# Side-chain swaps in a minibinder for ribosomal protein uS8c

The target is small ribosomal subunit protein uS8c from Mesangiospermae.

Target sequence: MRAPEAANTPLRLVTKGLGLYGKVTMVRVSVLNDALKSMYNAEKRGKRQVMIRPSSKVIIKFLMVMQKHGYIGEFEYVDDHRSGKIVVELNGRLNKCGVISPRFDVGVKEIEGWTARLLPSRQFGYIVLTTSAGIMDHEEARRKNVGGKVLGFFY

Starting binder: DEEVVEFLVEAIDEAYDLDEETVEKLKEKFEKFLEESEGEEISPDMFDVDGLEVLILSFDNRVYVQAQLLDDPDNEALTIEYDLLNQ

Nothing here was tested in an assay; all structures and effects on binding are model predictions.

## Design 1: Pro44Ile, Leu55Ile, Ala77Met, Tyr82Trp

Problem: In the binder's strands, Pro44 touches target Trp114 and Arg117, Leu55 meets target Ile100, Ala77 pairs backbones with target Val27, and Tyr82 rests on target Tyr21. Do these swaps improve predicted complementarity?

Solution: Yes, predicted binding improves greatly, making this the running best. Both isoleucines keep the packing partners, Met77 adds target Ser101, and Trp82 adds target Gly22. Broader nonpolar contact probably helps, though no swap is isolated.

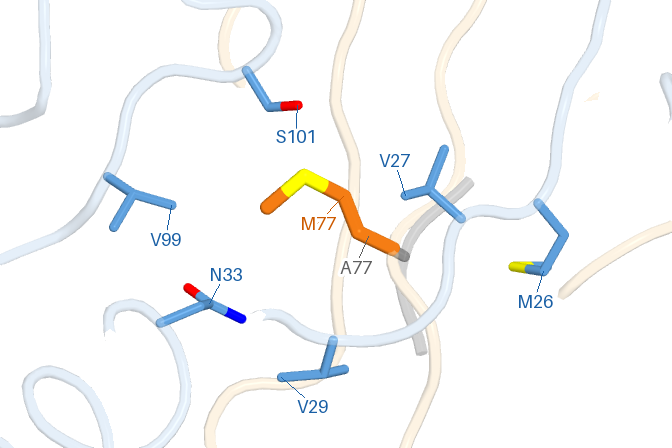
Ala77Met near target Val27 and Ser101, with the old side chain gray, the new one orange and target residues blue. Only one of the repeated predictions is pictured each time, with dashes for its possible hydrogen bonds; the text follows the consensus of the predictions, so the two can differ.

## Design 2: Ile42Leu, Asp48Glu, Asn86His

Problem: Binder loop residues Ile42 and Asn86 pack against target Trp114 and Tyr21 respectively; strand residue Asp48 has no lasting contact. What do these swaps do to modelled binding?

Solution: They strengthen it, and all are kept. Leu42 adds packing on target Arg117, while His86 stays on Tyr21. Glu48 hydrogen-bonds to target Tyr40 and forms a salt bridge with target Lys96, plausibly because it reaches one carbon farther.

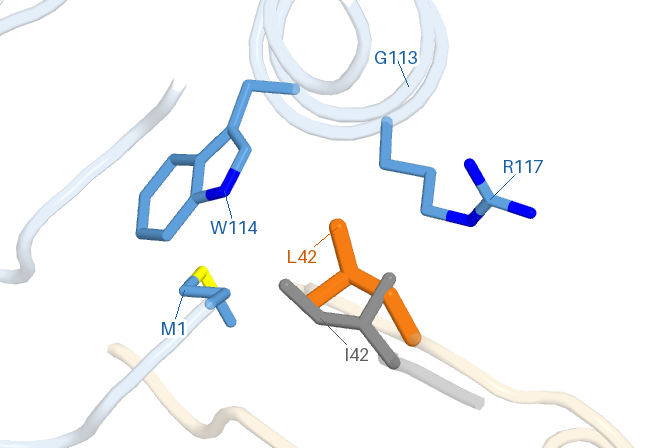
Ile42Leu beside target Gly113, Trp114 and Arg117.

## Design 3: Phe7Met, Ile44Val, Glu48Ala, Ile80Val

Problem: The binder's helical Phe7 covers target Lys16, Gly22 and Val24, which binder Ile80 also touches. Ile44 contacts target Trp114, Arg117 and Leu118; Glu48 holds target Tyr40 and Lys96. What is the net predicted effect of altering the running best this way?

Solution: A large loss, so the swaps are dropped. Val80 keeps its partner, but Met7 and Ala48 lose steady contact and Val44 retains only Arg117. Smaller side chains apparently leave several patches uncovered.

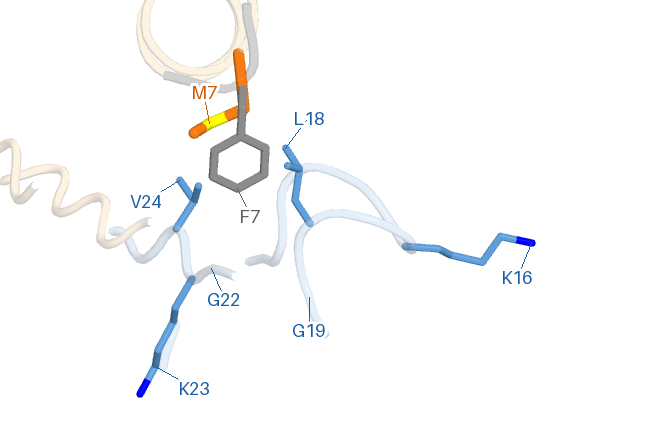
Phe7Met near target Lys16, Gly22 and Val24.

## Design 4: Ile55Val, Phe59Tyr, Asn75Asp, Leu78Ile

Problem: Binder Ile55 touches target Ile100, loop residue Asn75 pairs with target Val29, and Leu78 covers target Val24 and Met26. Phe59 has no stable partner. Is this variant's predicted binding stronger or weaker?

Solution: Much weaker, and the running best stands. Ile78 keeps its contacts and Tyr59 grazes target Glu110. Val55 nearly loses Ile100, while Asp75 brings negative charge near target Asp34; either could contribute.

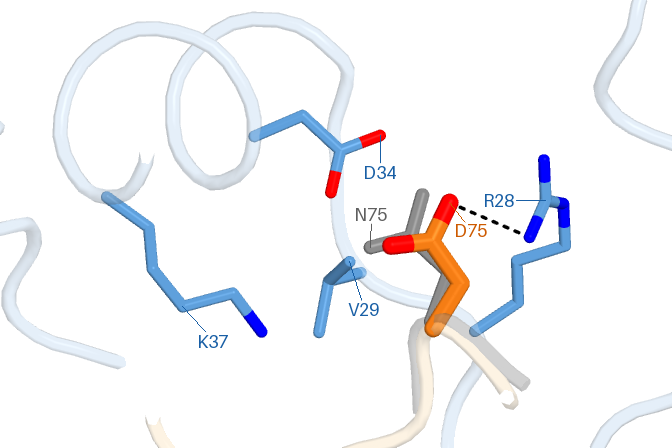
Asn75Asp near target Val29 and Asp34.

## Design 5: Leu42Asn, Leu70Phe

Problem: In the binder's loops, Leu42 lies against target Trp114 and Arg117, and Leu70 against target Lys37 and Tyr40. Are these predicted gain-of-affinity swaps?

Solution: No, predicted affinity falls sharply, and neither is kept. Asn42 hydrogen-bonds to Arg117 but gives up its packing, and Phe70 loses Lys37. The polar bond seemingly cannot repay the lost nonpolar contact.

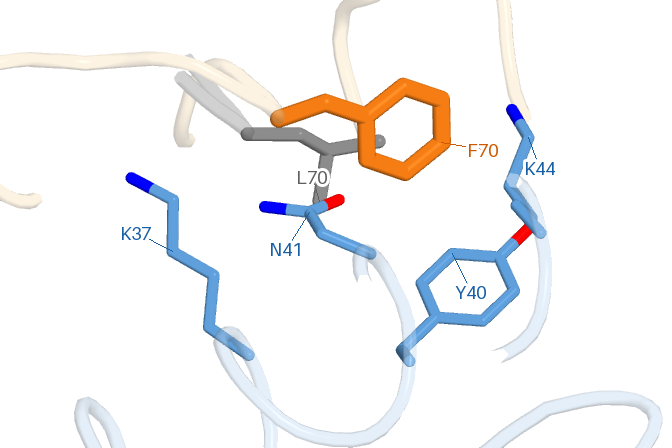
Leu70Phe near target Lys37, Tyr40 and Asn41.

## Design 6: Ser43Gly, Thr79Leu

Problem: Binder Ser43 only brushes target Arg117. Strand residue Thr79 bonds to target Thr25's backbone through both its backbone and its hydroxyl. Is this variant expected to bind worse?

Solution: No, better, and it becomes the running best. Gly43 remains marginal, while Leu79 keeps the backbone pairing and packs against target Val27 and Ser101. That packing may outweigh the lost hydroxyl bond, though binder Leu42 also gains target Gly113.

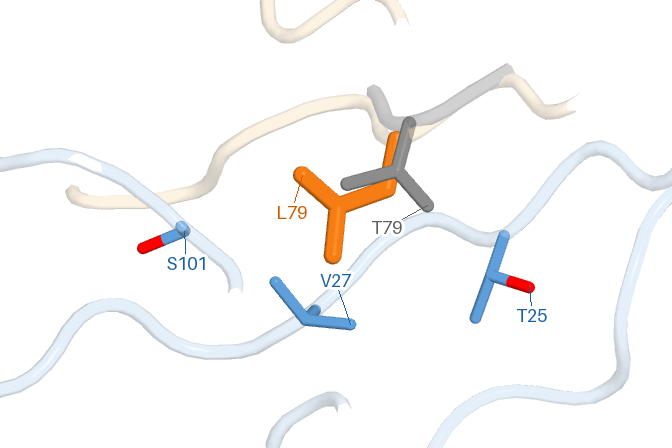
Thr79Leu beside target Thr25, Val27 and Ser101.

## Design 7: Phe7Ile, Glu10Tyr, Met46Phe

Problem: Binder Phe7 covers target Gly22 and Val24, nearby Glu10 has no steady partner, and strand residue Met46 touches target Lys96, Phe153 and Tyr155. Do these swaps improve predicted complementarity?

Solution: No, modelled binding worsens greatly, and they are discarded. Ile7 shifts to target Thr15, Tyr10 finds no partner, and Phe46 trades Lys96 and Phe153 for target Leu118. Losing the ring at 7 or adding one at 46 may spoil the fit.

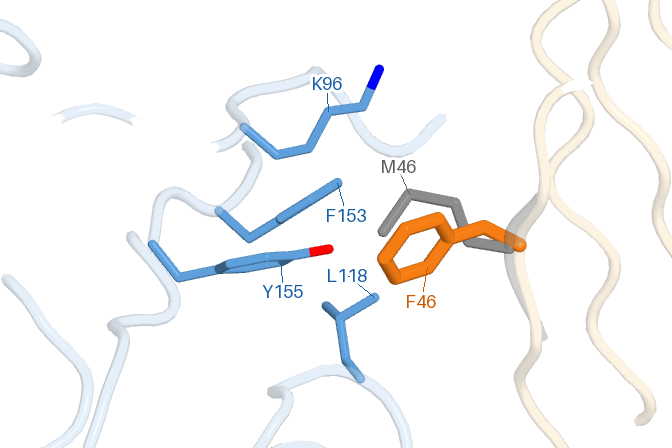
Met46Phe among target Lys96, Leu118, Phe153 and Tyr155.

## Design 8: Glu24Ser, Leu57Ile, Phe59Tyr

Problem: The binder's helical Glu24 makes no lasting contact. On its second strand, Leu57 meets target Phe104 and Trp114, and Phe59 grazes target Met1. What do these swaps do to predicted binding?

Solution: Nothing notable, so the running best stays. Ser24 remains unengaged, Ile57 keeps both aromatic partners, and Tyr59 reaches Phe104. Similar hydrophobic coverage probably explains the tie.

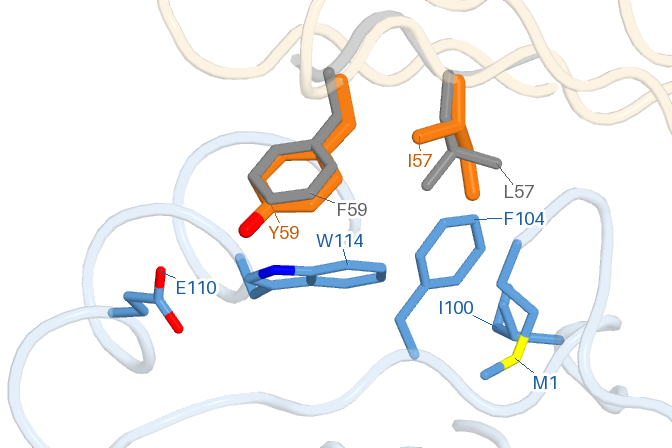
Leu57Ile and Phe59Tyr near target Phe104 and Trp114.

## Design 9: Met46Ile, Phe59Tyr

Problem: Binder Met46 packs against target Lys96, Phe153 and Tyr155, while Phe59 skims target Met1. What is the net modelled effect of these swaps?

Solution: No net effect, and neither is adopted. Ile46 touches target Leu118 and Phe153, binder Ile55 also reaches Phe153, and Tyr59 meets target Phe104. Packing seems redistributed rather than improved.

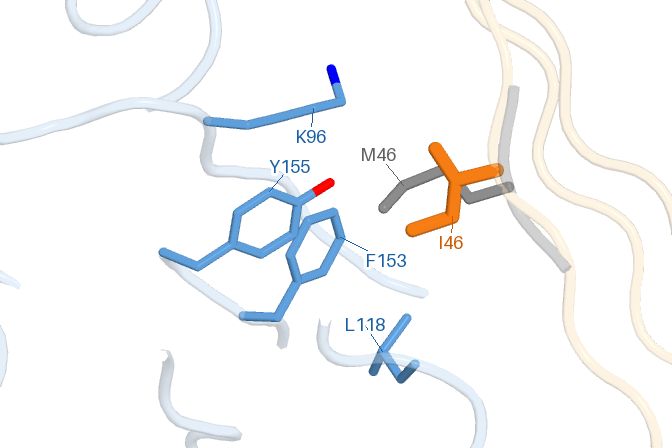
Met46Ile among target Lys96, Leu118, Phe153 and Tyr155.

## Design 10: Glu3Asn, Gly43Gln, Gln68Tyr, Leu79Ser

Problem: Binder Glu3 has no stable contact, and Gly43 brushes target Arg117. Strand residue Gln68 hydrogen-bonds to target Asn33, and Leu79 covers target Val27 and Ser101. Is predicted binding stronger or weaker after these swaps?

Solution: Far weaker, so they are set aside. Asn3 and Gln43 add little, Tyr68 exchanges the hydrogen bond for packing on target Lys37, and Ser79 retains only backbone pairing. The losses at 68 and 79 are plausible causes.

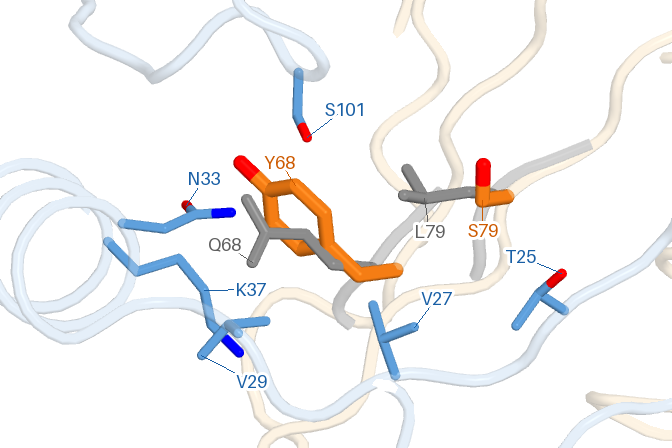
Leu79Ser and Gln68Tyr near target Val27, Asn33, Lys37 and Ser101.

## Design 11: Leu57Ile, Phe59Tyr

Problem: Binder Leu57 rests on target Phe104 and Trp114; Phe59 hardly reaches target Met1. With Glu24 left alone, are these predicted gain-of-affinity swaps?

Solution: No, predicted affinity is unchanged, as is the running best. Ile57 preserves both contacts and Tyr59 again meets Phe104. The match with design 8 suggests that Glu24Ser matters little.

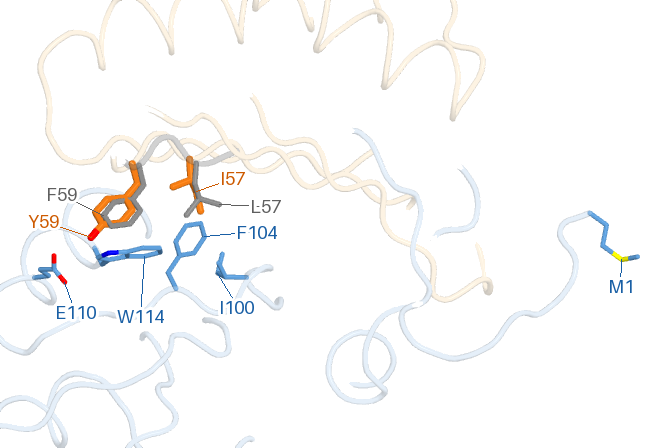
Leu57Ile and Phe59Tyr beside target Ile100, Phe104 and Trp114.

## Design 12: Met46Ile, Leu57Ile

Problem: Binder Met46 meets target Lys96, Phe153 and Tyr155, and Leu57 meets target Phe104 and Trp114. Is this variant expected to bind worse?

Solution: No, about equally, and it is not adopted. Ile46 again settles on target Leu118 and Phe153, while Ile57 keeps its partners. Both sites appear to accept either aliphatic shape.

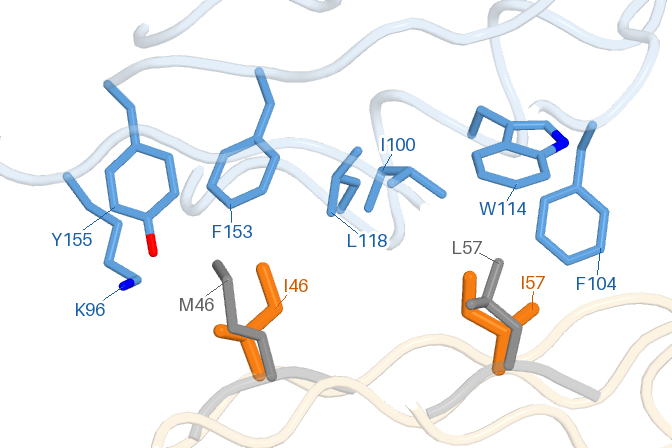
Met46Ile and Leu57Ile near target Phe104, Trp114, Leu118 and Phe153.

## Design 13: Ile44Pro, Asn75Ala

Problem: Binder Ile44 covers target Trp114, Arg117 and Leu118. Asn75 pairs backbones with target Val29 and touches target Asp34. Do these swaps improve predicted complementarity?

Solution: No, modelled binding worsens, and both are dropped. Pro44 loses Arg117, binder Leu42 leaves Trp114, and Ala75 loses its backbone pairing. Proline's constrained ring may reshape this stretch, but Ala75 could share responsibility.

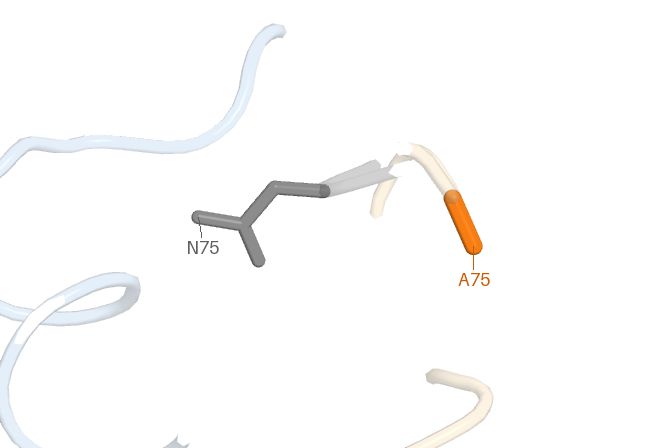
Asn75Ala with the old binder overlaid on the new pose, where no target residue is near enough to draw.

## Design 14: Ile44Pro, His86Asn

Problem: Binder Ile44 lies across target Trp114, Arg117 and Leu118, and His86 rests on target Tyr21. What does restoring both starting residues do to predicted binding?

Solution: It weakens binding, so the running best stands. Asn86 keeps Tyr21, but Pro44 again loses Arg117 and binder Leu42 again leaves Trp114. The repetition points toward proline, whose cost new salt bridges to Arg117 apparently fail to offset.

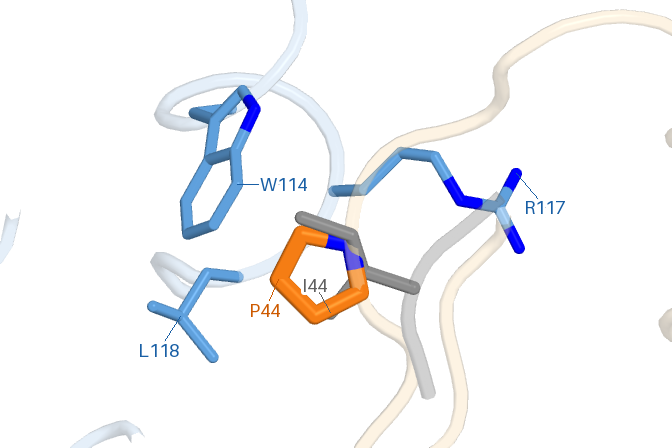
Ile44Pro beside target Trp114, Arg117 and Leu118.

## Design 15: Met46Ile, Glu76Gly

Problem: Binder Met46 contacts target Lys96, Phe153 and Tyr155, while strand residue Glu76 leans on target Met26. What is the net predicted effect of these swaps?

Solution: Essentially none, and neither is retained. Ile46 again meets target Leu118 and Phe153, and Gly76 only grazes Met26. Since Met46Ile has been tolerated before, Glu76's side chain probably contributes little.

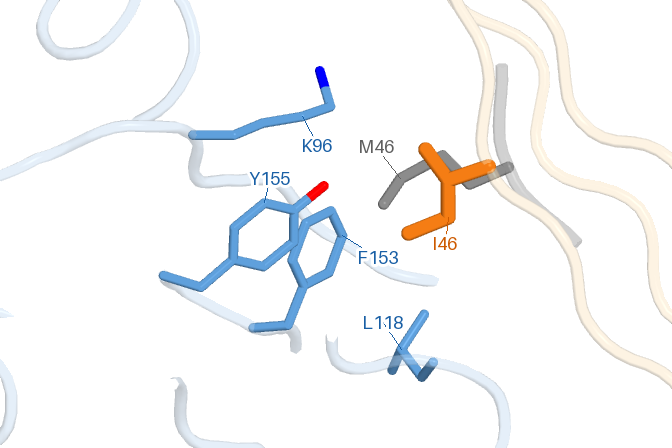
Met46Ile near target Leu118 and Phe153.

## Design 16: Asn75Arg, His86Tyr

Problem: In the binder's loops, Asn75 touches target Val29 and Asp34, and His86 touches target Tyr21. Is this variant's modelled binding stronger or weaker?

Solution: Neither; it is about equal, leaving the running best in place. Arg75 keeps the backbone pairing and forms a salt bridge with Asp34, but approaches positively charged target Arg28, so attraction and repulsion may cancel. Tyr86 adds target Lys16 without evident benefit.

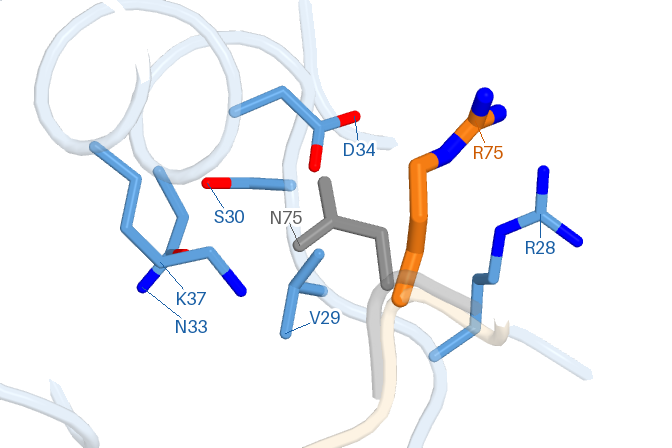
Asn75Arg near target Arg28, Val29 and Asp34.

## Design 17: Ile44Pro, Asp45Leu, Leu57Ile, Gln68Glu

Problem: Binder Ile44 covers target Trp114, Arg117 and Leu118, while Asp45 has no steady partner. Leu57 meets target Phe104 and Trp114, and Gln68 bonds to target Asn33. Are these predicted gain-of-affinity swaps?

Solution: No, predicted affinity drops steeply, and none is kept. With Pro44, the same packing losses recur. Leu45 merely brushes Arg117, Ile57 holds its contacts, and Glu68 trades Asn33 for a salt bridge with target Lys37. The swaps at 45 or 68 may deepen the loss.

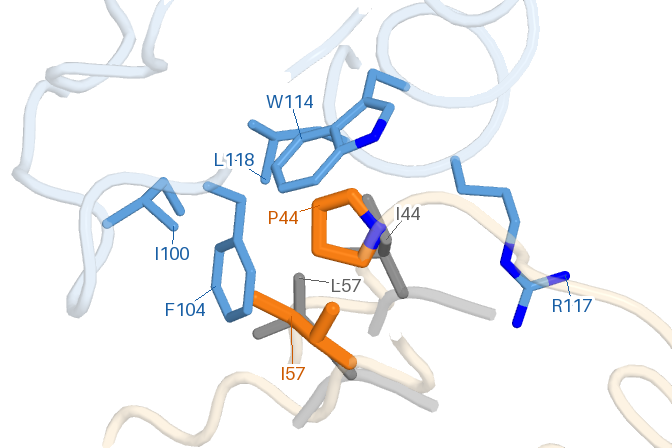
Ile44Pro and Leu57Ile near target Phe104, Trp114, Arg117 and Leu118.

## Design 18: Glu14Asn, Ala15Asp, Glu48Arg

Problem: On the binder's first helix, Glu14 has no lasting contact and Ala15 grazes target Met26. Glu48 engages target Tyr40 and Lys96. Is this variant expected to bind worse?

Solution: Yes, much worse, so it is discarded. Asn14 stays unengaged, while Asp15 packs on Met26 and forms a salt bridge with target Arg12. Arg48 keeps Tyr40 but puts positive charge beside target Lys44 and Lys96, making repulsion a likely contributor.

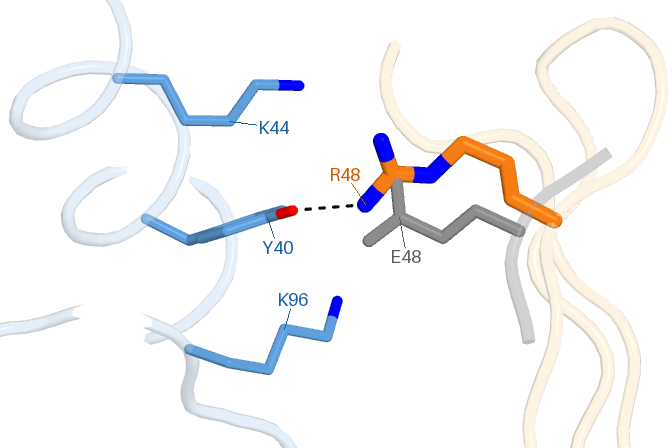
Glu48Arg near target Tyr40, Lys44 and Lys96.

## What this target wants from a binder

The overall best is design 6, which carries the swaps from designs 1 and 2 and is predicted to bind far better than the start.

Final binder: DEEVVEFLVEAIDEAYDLDEETVEKLKEKFEKFLEESEGEELGIDMFEVDGLEVIILSFDNRVYVQAQLLDDPDNEMLLIEWDLLHQ

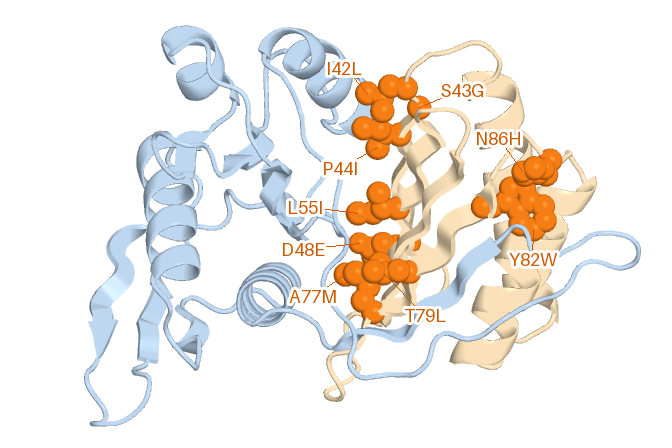
The final complex, with the target pale blue, the binder pale orange and side chains that differ from the start as orange spheres.

The predictions favor a binder that pairs backbones with the target stretch from Tyr21 to Val29 and covers the adjoining surface with nonpolar groups: binder Phe7, Met77, Leu78, Leu79, Ile80 and Trp82. They also favor aliphatic binder residues Leu42 and Ile44 against target Trp114, Arg117 and Leu118, with Ile55 on target Ile100 and Leu70 on target Lys37 and Tyr40. Binder position 46 accepts methionine or isoleucine, and 57 leucine or isoleucine.

Among polar contacts, the models favor binder Glu48 reaching target Tyr40 and Lys96, and Gln68 bonding to target Asn33. They disfavor designs with proline at binder position 44, small polar residues at 42 or 79, no ring at 7, or like charges beside target Asp34 or Lys96. Because swaps come in groups, each single-position preference remains an inference.